How can a binder cover exposed valines and aromatic rings while satisfying the charged side chains and backbone groups around them? That is the problem posed by this site on a bacterial sulfur carrier protein, and the binder here is a nanobody. All structures and outcomes below come from a structural model, so they are plausible predictions that no experiment has checked.

Target: MKLRINGEIREFENNLTNVSELLSALKINSRFVAVELNGKVIYKEDFDKTLIKEGDKVEVVSFVGGG

Starting nanobody: QVQLQESGGGLVQAGGSLRLSCAASGRTSSLLIIGWFRQAPGKEREFVAAILPALDEPYDADSVKGRFAISRDNAKNTVYLQMNSLKPEDTAVYYCAAIDRDERKSLSVPWSYWGQGTQVTVSS

Predicted structure:
Amino acid sequence: MKLRINGEIREFENNLTNVSELLSALKINSRFVAVELNGKVIYKEDFDKTLIKEGDKVEVVSFVGGG
Amino acid sequence: QVQLQESGGGLVQAGGSLRLSCAASGRTSSLLIIGWFRQAPGKEREFVAAILPALDEPYDADSVKGRFAISRDNAKNTVYLQMNSLKPEDTAVYYCAAIDRDERKSLSVPWSYWGQGTQVTVSS
Repeated sequence: MKLRINGEIREFENNLTNVSELLSALKINSRFVAVELNGKVIYKEDFDKTLIKEGDKVEVVSFVGGG
Repeated sequence: QVQLQESGGGLVQAGGSLRLSCAASGRTSSLLIIGWFRQAPGKEREFVAAILPALDEPYDADSVKGRFAISRDNAKNTVYLQMNSLKPEDTAVYYCAAIDRDERKSLSVPWSYWGQGTQVTVSS
């Protein structure tokens, strides 16, 4: 699956179903994350039910640094 | 360009309350996240709270959960931090900060803009 992540094309070996799976694939484990899918900001409570598809444009920010 | 100006700091007794304000000016429509950090003497700067303006969705650090509340006045481009049940451990310089949308951002972007800070001192 290929997605545009923060303006750059990223390829994932497995197809990802939803925003939660994408965040796991990006190794983002913090609850302090903002996601915009195809120009729409996604509520955190909707991450696991917001579907993604080939070629989607995603802006992702992990805004609290973790060690 | 964006400028952030904090206000509302001061001296308060333990158990008291303060409300900090952060006025944003300039190209504020590009801001993705606005929030607060604090730094106590001799300690690392730590995250306190943030809000996503598009959703009015707040976030807070566990250390202040239930005591501090972040909110926003959309009409004034101003973010507030209501601080209740203050403790001496809350004594710090509080900084407003913001993340700007950037087409070439990494997944973990630096906070783009910082205010000068406002001192909060909680006496026992």

Numbering runs sequentially along each chain, not by an antibody scheme. Residues belong to the binder unless marked as the target's. Each step edits the best design so far.

## Step 1: CDR2 and CDR3

Does the p.Leu55Met, p.Arg101His variant gain or lose affinity?

Result: It loses predicted affinity. Beforehand, Leu55 rests against target Val41 and Tyr43, and Arg101 forms a salt bridge with target Glu36. The variant cannot be placed reliably. Histidine, shorter and mostly neutral, probably cannot keep that bridge, but either edit could be responsible.

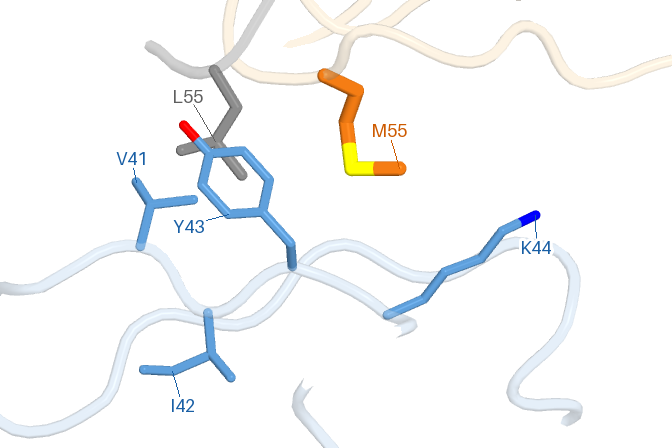
p.Leu55Met near target Val41 and Tyr43, with the old side chain gray, the new one orange and target residues blue. The close-ups each come from a single predicted structure, whose polar contacts are dashed; the text counts only contacts that most of the models share.

## Step 2: Position 55

What is the predicted binding consequence of p.Leu55Ile?

Result: Improvement. Isoleucine meets the same target Val41 and Tyr43, while Tyr59 loses contact with target Lys44. Branching nearer the backbone may fit this patch better, though the contacts do not show why. The edit is kept.

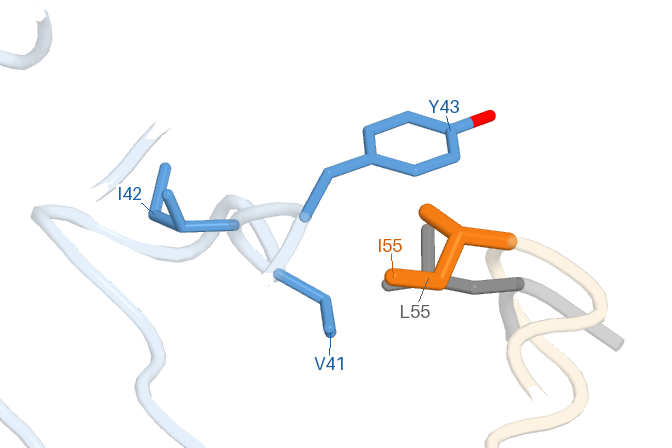
p.Leu55Ile beside target Val41, Ile42 and Tyr43.

## Step 3: CDR1 and CDR3

Does p.Leu32Tyr with p.Lys105Ser improve binding?

Result: No, a predicted regression. Leu32 only brushes target Ala34, Glu36, Val41 and Val61, and Lys105 has no stable partner. The variant has no dependable binding position, perhaps because tyrosine crowds that surface.

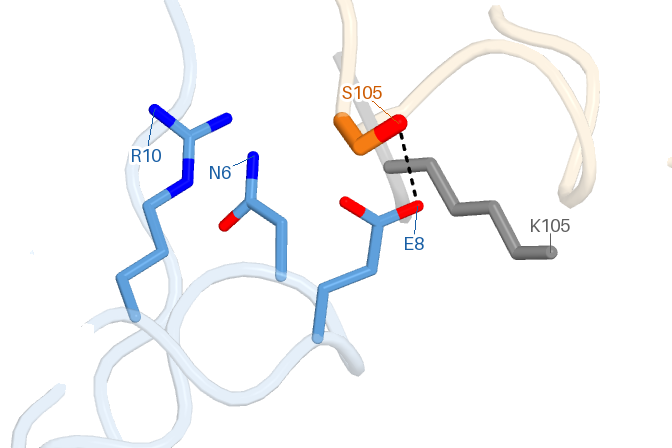
p.Lys105Ser with target Asn6, Glu8 and Arg10.

## Step 4: All three loops

Is binding worse or better with p.Ser29Asp, p.Tyr59Trp and p.Lys105Ser?

Result: Worse, as modelled. Trp59 keeps tyrosine's contacts with target Phe32 and Phe63 and adds target Lys44. Ser105 grazes target Asn6, position 29 stays unengaged, and Ala54 leaves target Val41. These contacts do not single out a cause.

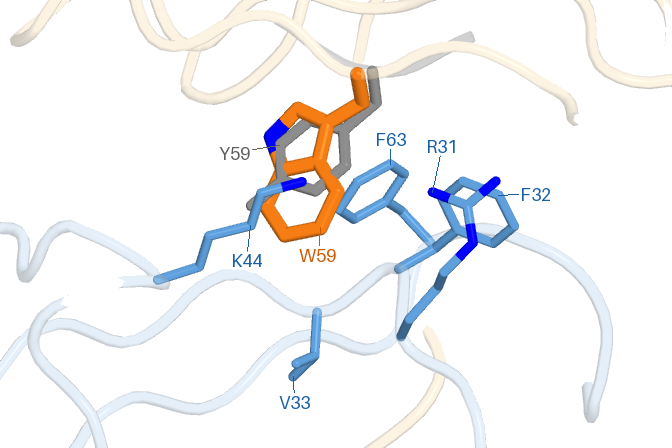
p.Tyr59Trp among target Phe32, Lys44 and Phe63.

## Step 5: Position 103

Is p.Glu103Gly an upgrade?

Result: No, more of a predicted sidegrade. Neither residue at this CDR3 position holds on to the target, which may explain the indifference. Tyr59 regains target Lys44, but the edit is not kept.

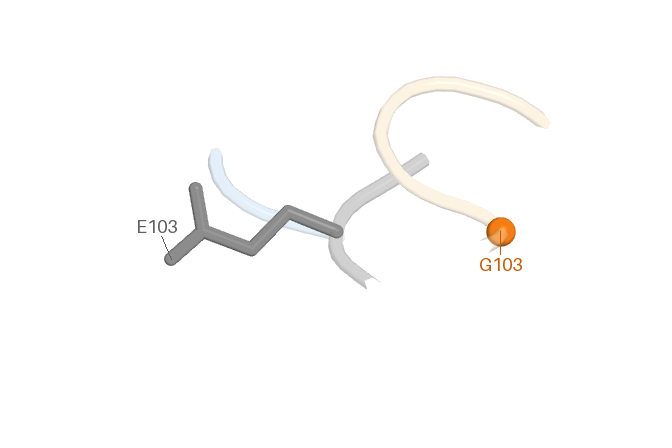
p.Glu103Gly, with the old binder laid onto the new pose.

## Step 6: Positions 57 and 105

Does the p.Glu57Val, p.Lys105Ala variant gain or lose affinity?

Result: It loses a great deal of predicted affinity. In CDR2, Glu57 lies against target Tyr43 and Lys44 and hydrogen-bonds to the latter's backbone, whereas Lys105 has no lasting contact. No credible complex emerges after the edits. Valine's side chain cannot make that hydrogen bond, a likely contributor.

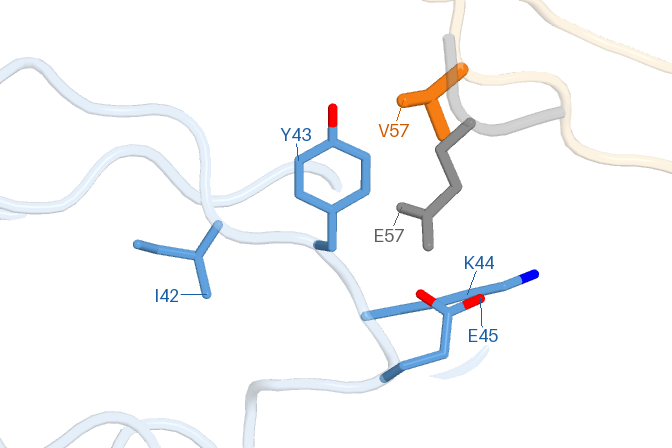
p.Glu57Val near target Tyr43 and Lys44.

## Step 7: Position 101

Which word describes the predicted binding consequence of p.Arg101Leu?

Result: Decline, and a large one. Leucine removes the charge that pairs with target Glu36, and the binder's placement becomes uncertain. Because this edit stands alone, it suggests that the salt bridge is an anchor.

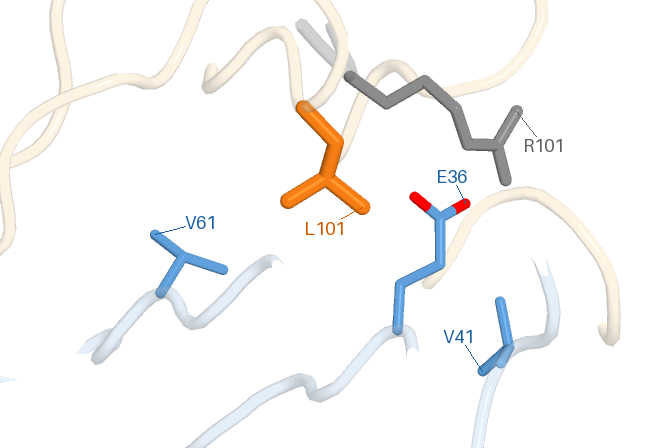
p.Arg101Leu with target Glu36, Val41 and Val61.

## Step 8: Positions 33 and 50

Do p.Ile33Pro and p.Ala50Met improve binding?

Result: No, the model predicts a regression. Ile33 sits against target Phe63, which Ala50 just reaches, and the variant finds no convincing fit. Proline may distort CDR1, or methionine may crowd the ring.

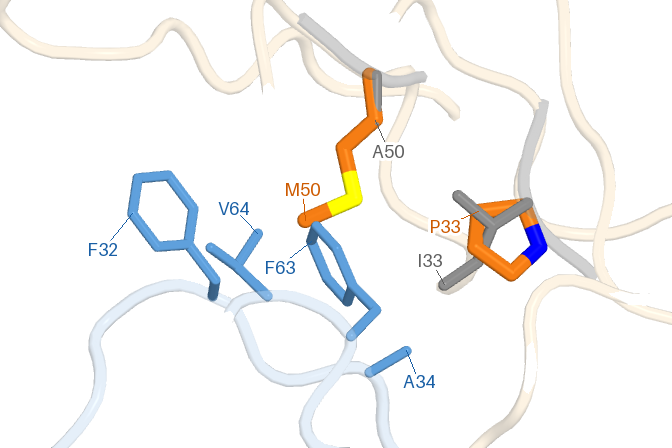
p.Ile33Pro and p.Ala50Met laid onto the earlier pose, near target Phe32 and Phe63.

## Step 9: Positions 57, 59 and 111

Is binding worse or better with p.Glu57Asp, p.Tyr59Trp and p.Trp111Phe?

Result: Better, by prediction. Asp57 retains glutamate's contacts and adds a salt bridge to target Lys44. Trp59 keeps target Phe32 and Phe63, reaches target Lys44 and hydrogen-bonds to the backbone of target Arg31. Phe111 still touches target Phe63 but gives up tryptophan's hydrogen bond to its backbone.

Nearby, Ile55 and Pro58 gain backbone hydrogen bonds to target Tyr43 and Lys44, respectively, and Leu52 replaces Ala54 against target Val41. The shorter acid may draw CDR2 closer, but no edit earns sole credit, and Trp59 also appears in the step 4 loss. All three are kept.

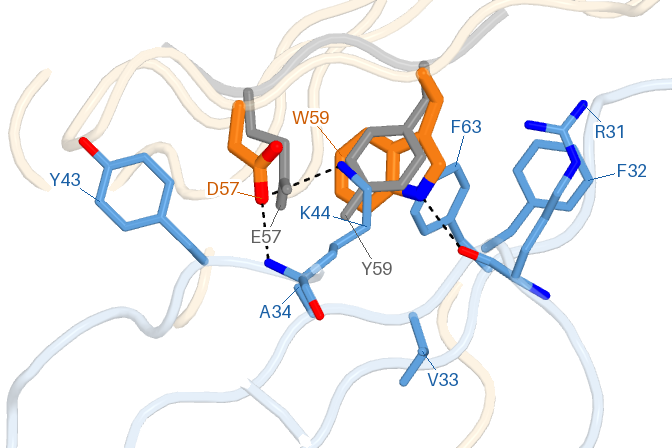
p.Tyr59Trp and p.Glu57Asp with target Arg31, Tyr43, Lys44 and Phe63.

## Step 10: Position 105

Is p.Lys105Ser alone an upgrade?

Result: No, a sidegrade in predicted binding. Neither side chain engages the target steadily, although Ile99 gains contact with target Val61. This hints that the accompanying edits cause the losses in steps 3 and 4. Lys105 stays.

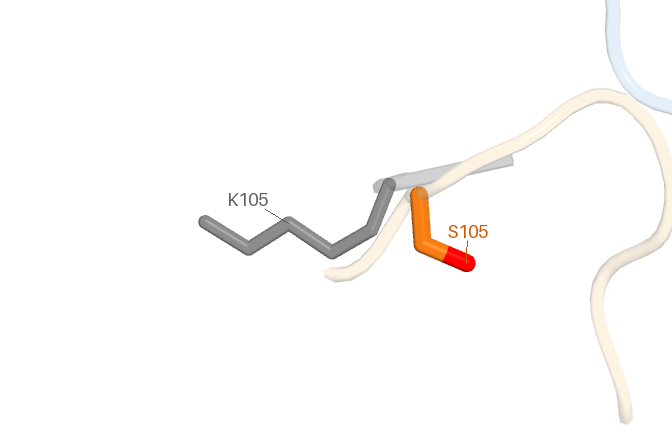
p.Lys105Ser, with no target residue close enough to draw.

## Step 11: Positions 57 and 107

Is affinity gained or lost with p.Asp57Glu and p.Leu107Ile?

Result: Predicted affinity is lost. Glu57 drops the salt bridge to target Lys44, Ile55 loses its hydrogen bond to target Tyr43, and Leu52 leaves target Ala34. Ile107 trades target Val60 for target Ile28. This fits a preference for aspartate at 57, although the two edits are not separated.

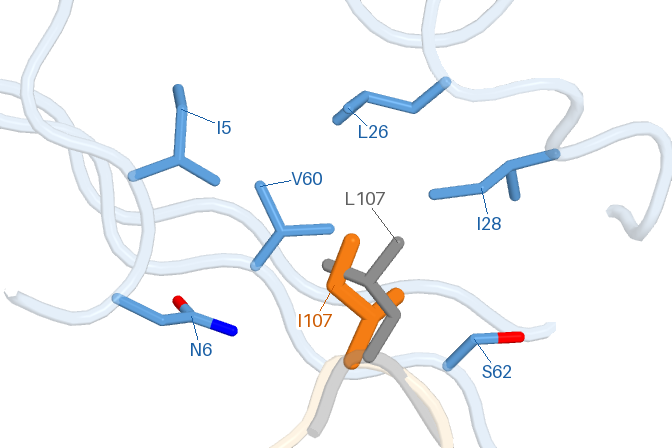
p.Leu107Ile among target Leu26, Ile28, Val60 and Ser62.

## Step 12: Position 59

What is p.Trp59Glu expected to do to binding?

Result: Decline. Glutamate forms salt bridges with target Arg31 and Lys44, but loses contact with target Phe63 and the hydrogen bond to the target backbone. Leu52 and Leu107 also shift their contacts. Exposed charge pairs, which compete with water, apparently cannot replace a broad aromatic surface here.

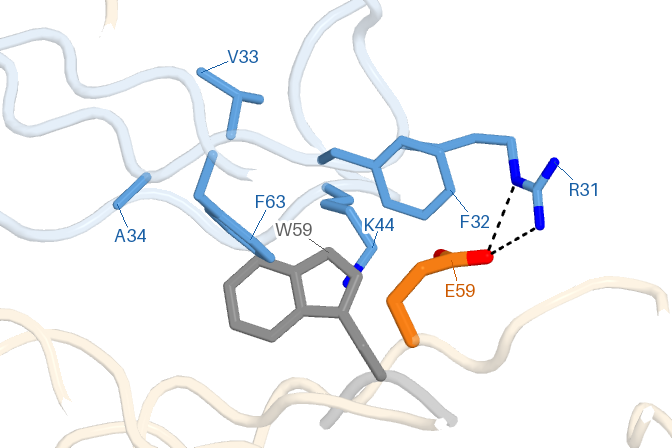
p.Trp59Glu with target Arg31, Phe32, Lys44 and Phe63.

## Step 13: Positions 56 and 108

Do p.Asp56Gly and p.Ser108Pro improve binding?

Result: Yes, a predicted improvement. Ser108 only skims target Ser62, whereas Pro108 nestles against target Phe63 and Val64. Position 56 has no steady partner either way. Ala54, Trp59 and Leu107 gain target Val41, Ala34 and Val61, respectively, though Leu107 loses its backbone hydrogen bond with target Ser62.

Proline may add nonpolar contact while stiffening CDR3, and glycine may ease a turn in CDR2. Both edits are kept, their separate contributions unknown.

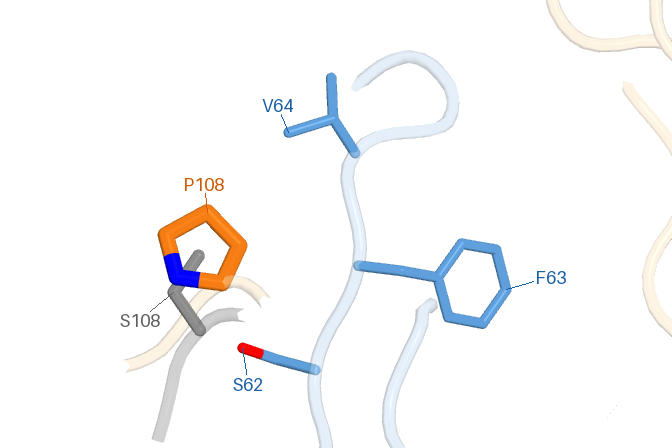
p.Ser108Pro beside target Ser62, Phe63 and Val64.

## Step 14: Positions 102 and 105

Is binding worse or better with p.Asp102Ser and p.Lys105Ser?

Result: Neither; predicted binding is about the same. Both positions lack stable target contacts before and after, and Leu107 parts from target Val60 without evident cost. Neither edit is kept.

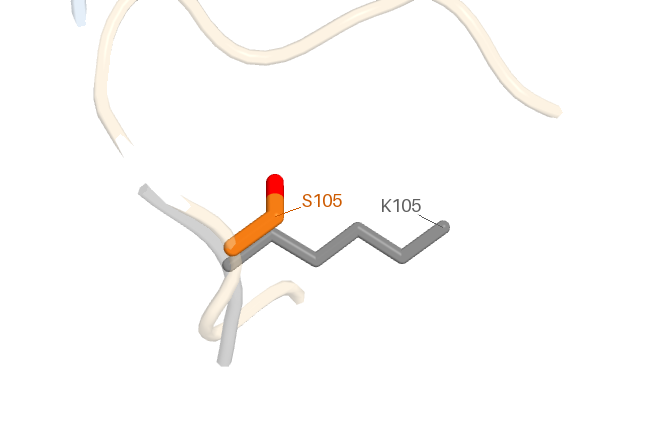
p.Lys105Ser, with no target residue within drawing range.

## Step 15: Positions 33 and 58

Is p.Ile33Met with p.Pro58Gln an upgrade?

Result: No, a predicted downgrade. Met33 still meets target Phe63, and Gln58 keeps the backbone hydrogen bond to target Lys44. However, Leu52 and Ala54 lose target Val41, and Phe47 loses target Gly65. More flexible residues may hold the binding surface less precisely.

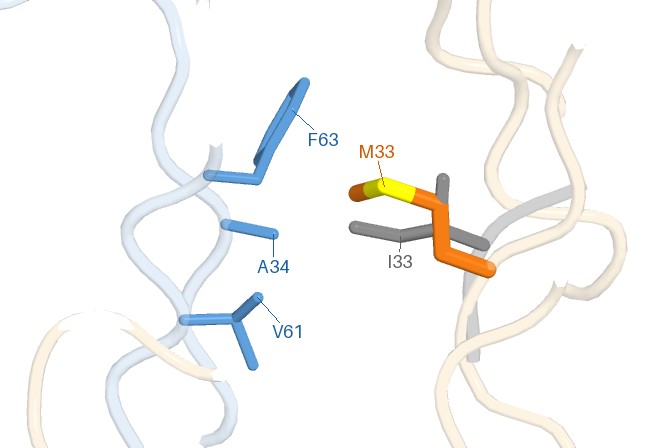
p.Ile33Met near target Ala34, Val61 and Phe63.

## Step 16: Positions 54 and 105

Does the p.Ala54Gln, p.Lys105Ser variant gain or lose affinity?

Result: Neither; computed affinity is essentially unchanged. Glutamine touches target Val41 as alanine does, suggesting room at this position, and residue 105 remains unengaged. The best design so far stands.

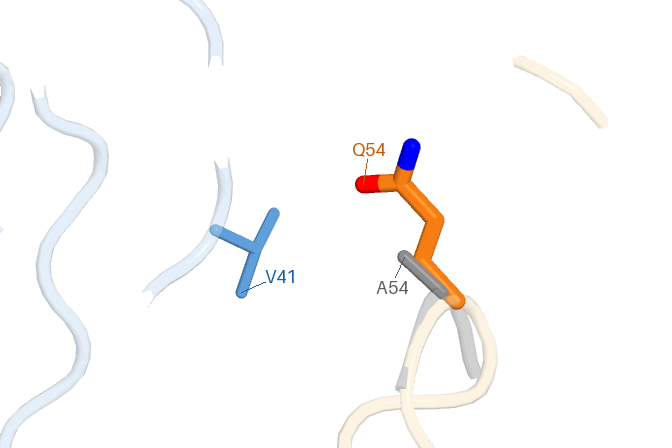
p.Ala54Gln beside target Val41.

## What this target wants

The overall best design comes from step 13 and carries p.Leu55Ile, p.Asp56Gly, p.Glu57Asp, p.Tyr59Trp, p.Ser108Pro and p.Trp111Phe. It is predicted to bind far better than the start, with moderate confidence in the modelled interface.

Final nanobody: QVQLQESGGGLVQAGGSLRLSCAASGRTSSLLIIGWFRQAPGKEREFVAAILPAIGDPWDADSVKGRFAISRDNAKNTVYLQMNSLKPEDTAVYYCAAIDRDERKSLPVPFSYWGQGTQVTVSS

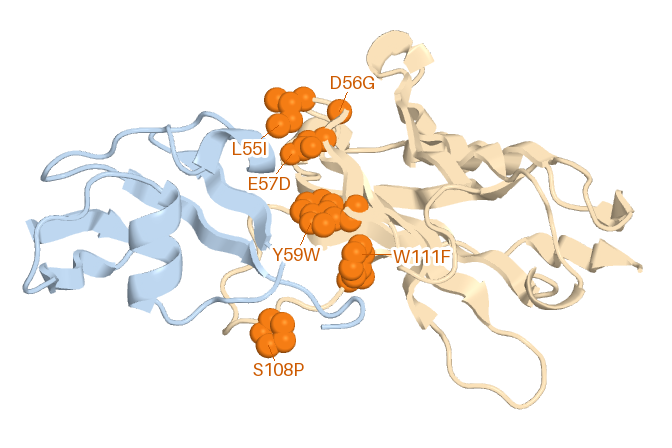
The final complex, with the target pale blue, the binder pale orange and side chains that differ from the start as orange spheres.

The predictions favor a nonpolar enclosure for target Phe63, built from Ile33, Phe47, Trp59, Ile99, Pro108 and Phe111, with a large aromatic at 59. They also favor isoleucine at 55 against target Val41 and Tyr43. Complementary charges border this packing: Arg101 pairs with target Glu36, the short Asp57 with target Lys44, and Asp62, never edited, with target Arg31.

They argue against removing the charge at 101 or trading the ring at 59 for an acid. Combined edits suggest, less firmly, avoiding valine at 57, extra bulk at 32 or 50, and replacement of Ile33 or Pro58. The edits tried at 54, 102, 103 and 105 offer no evident predicted gain.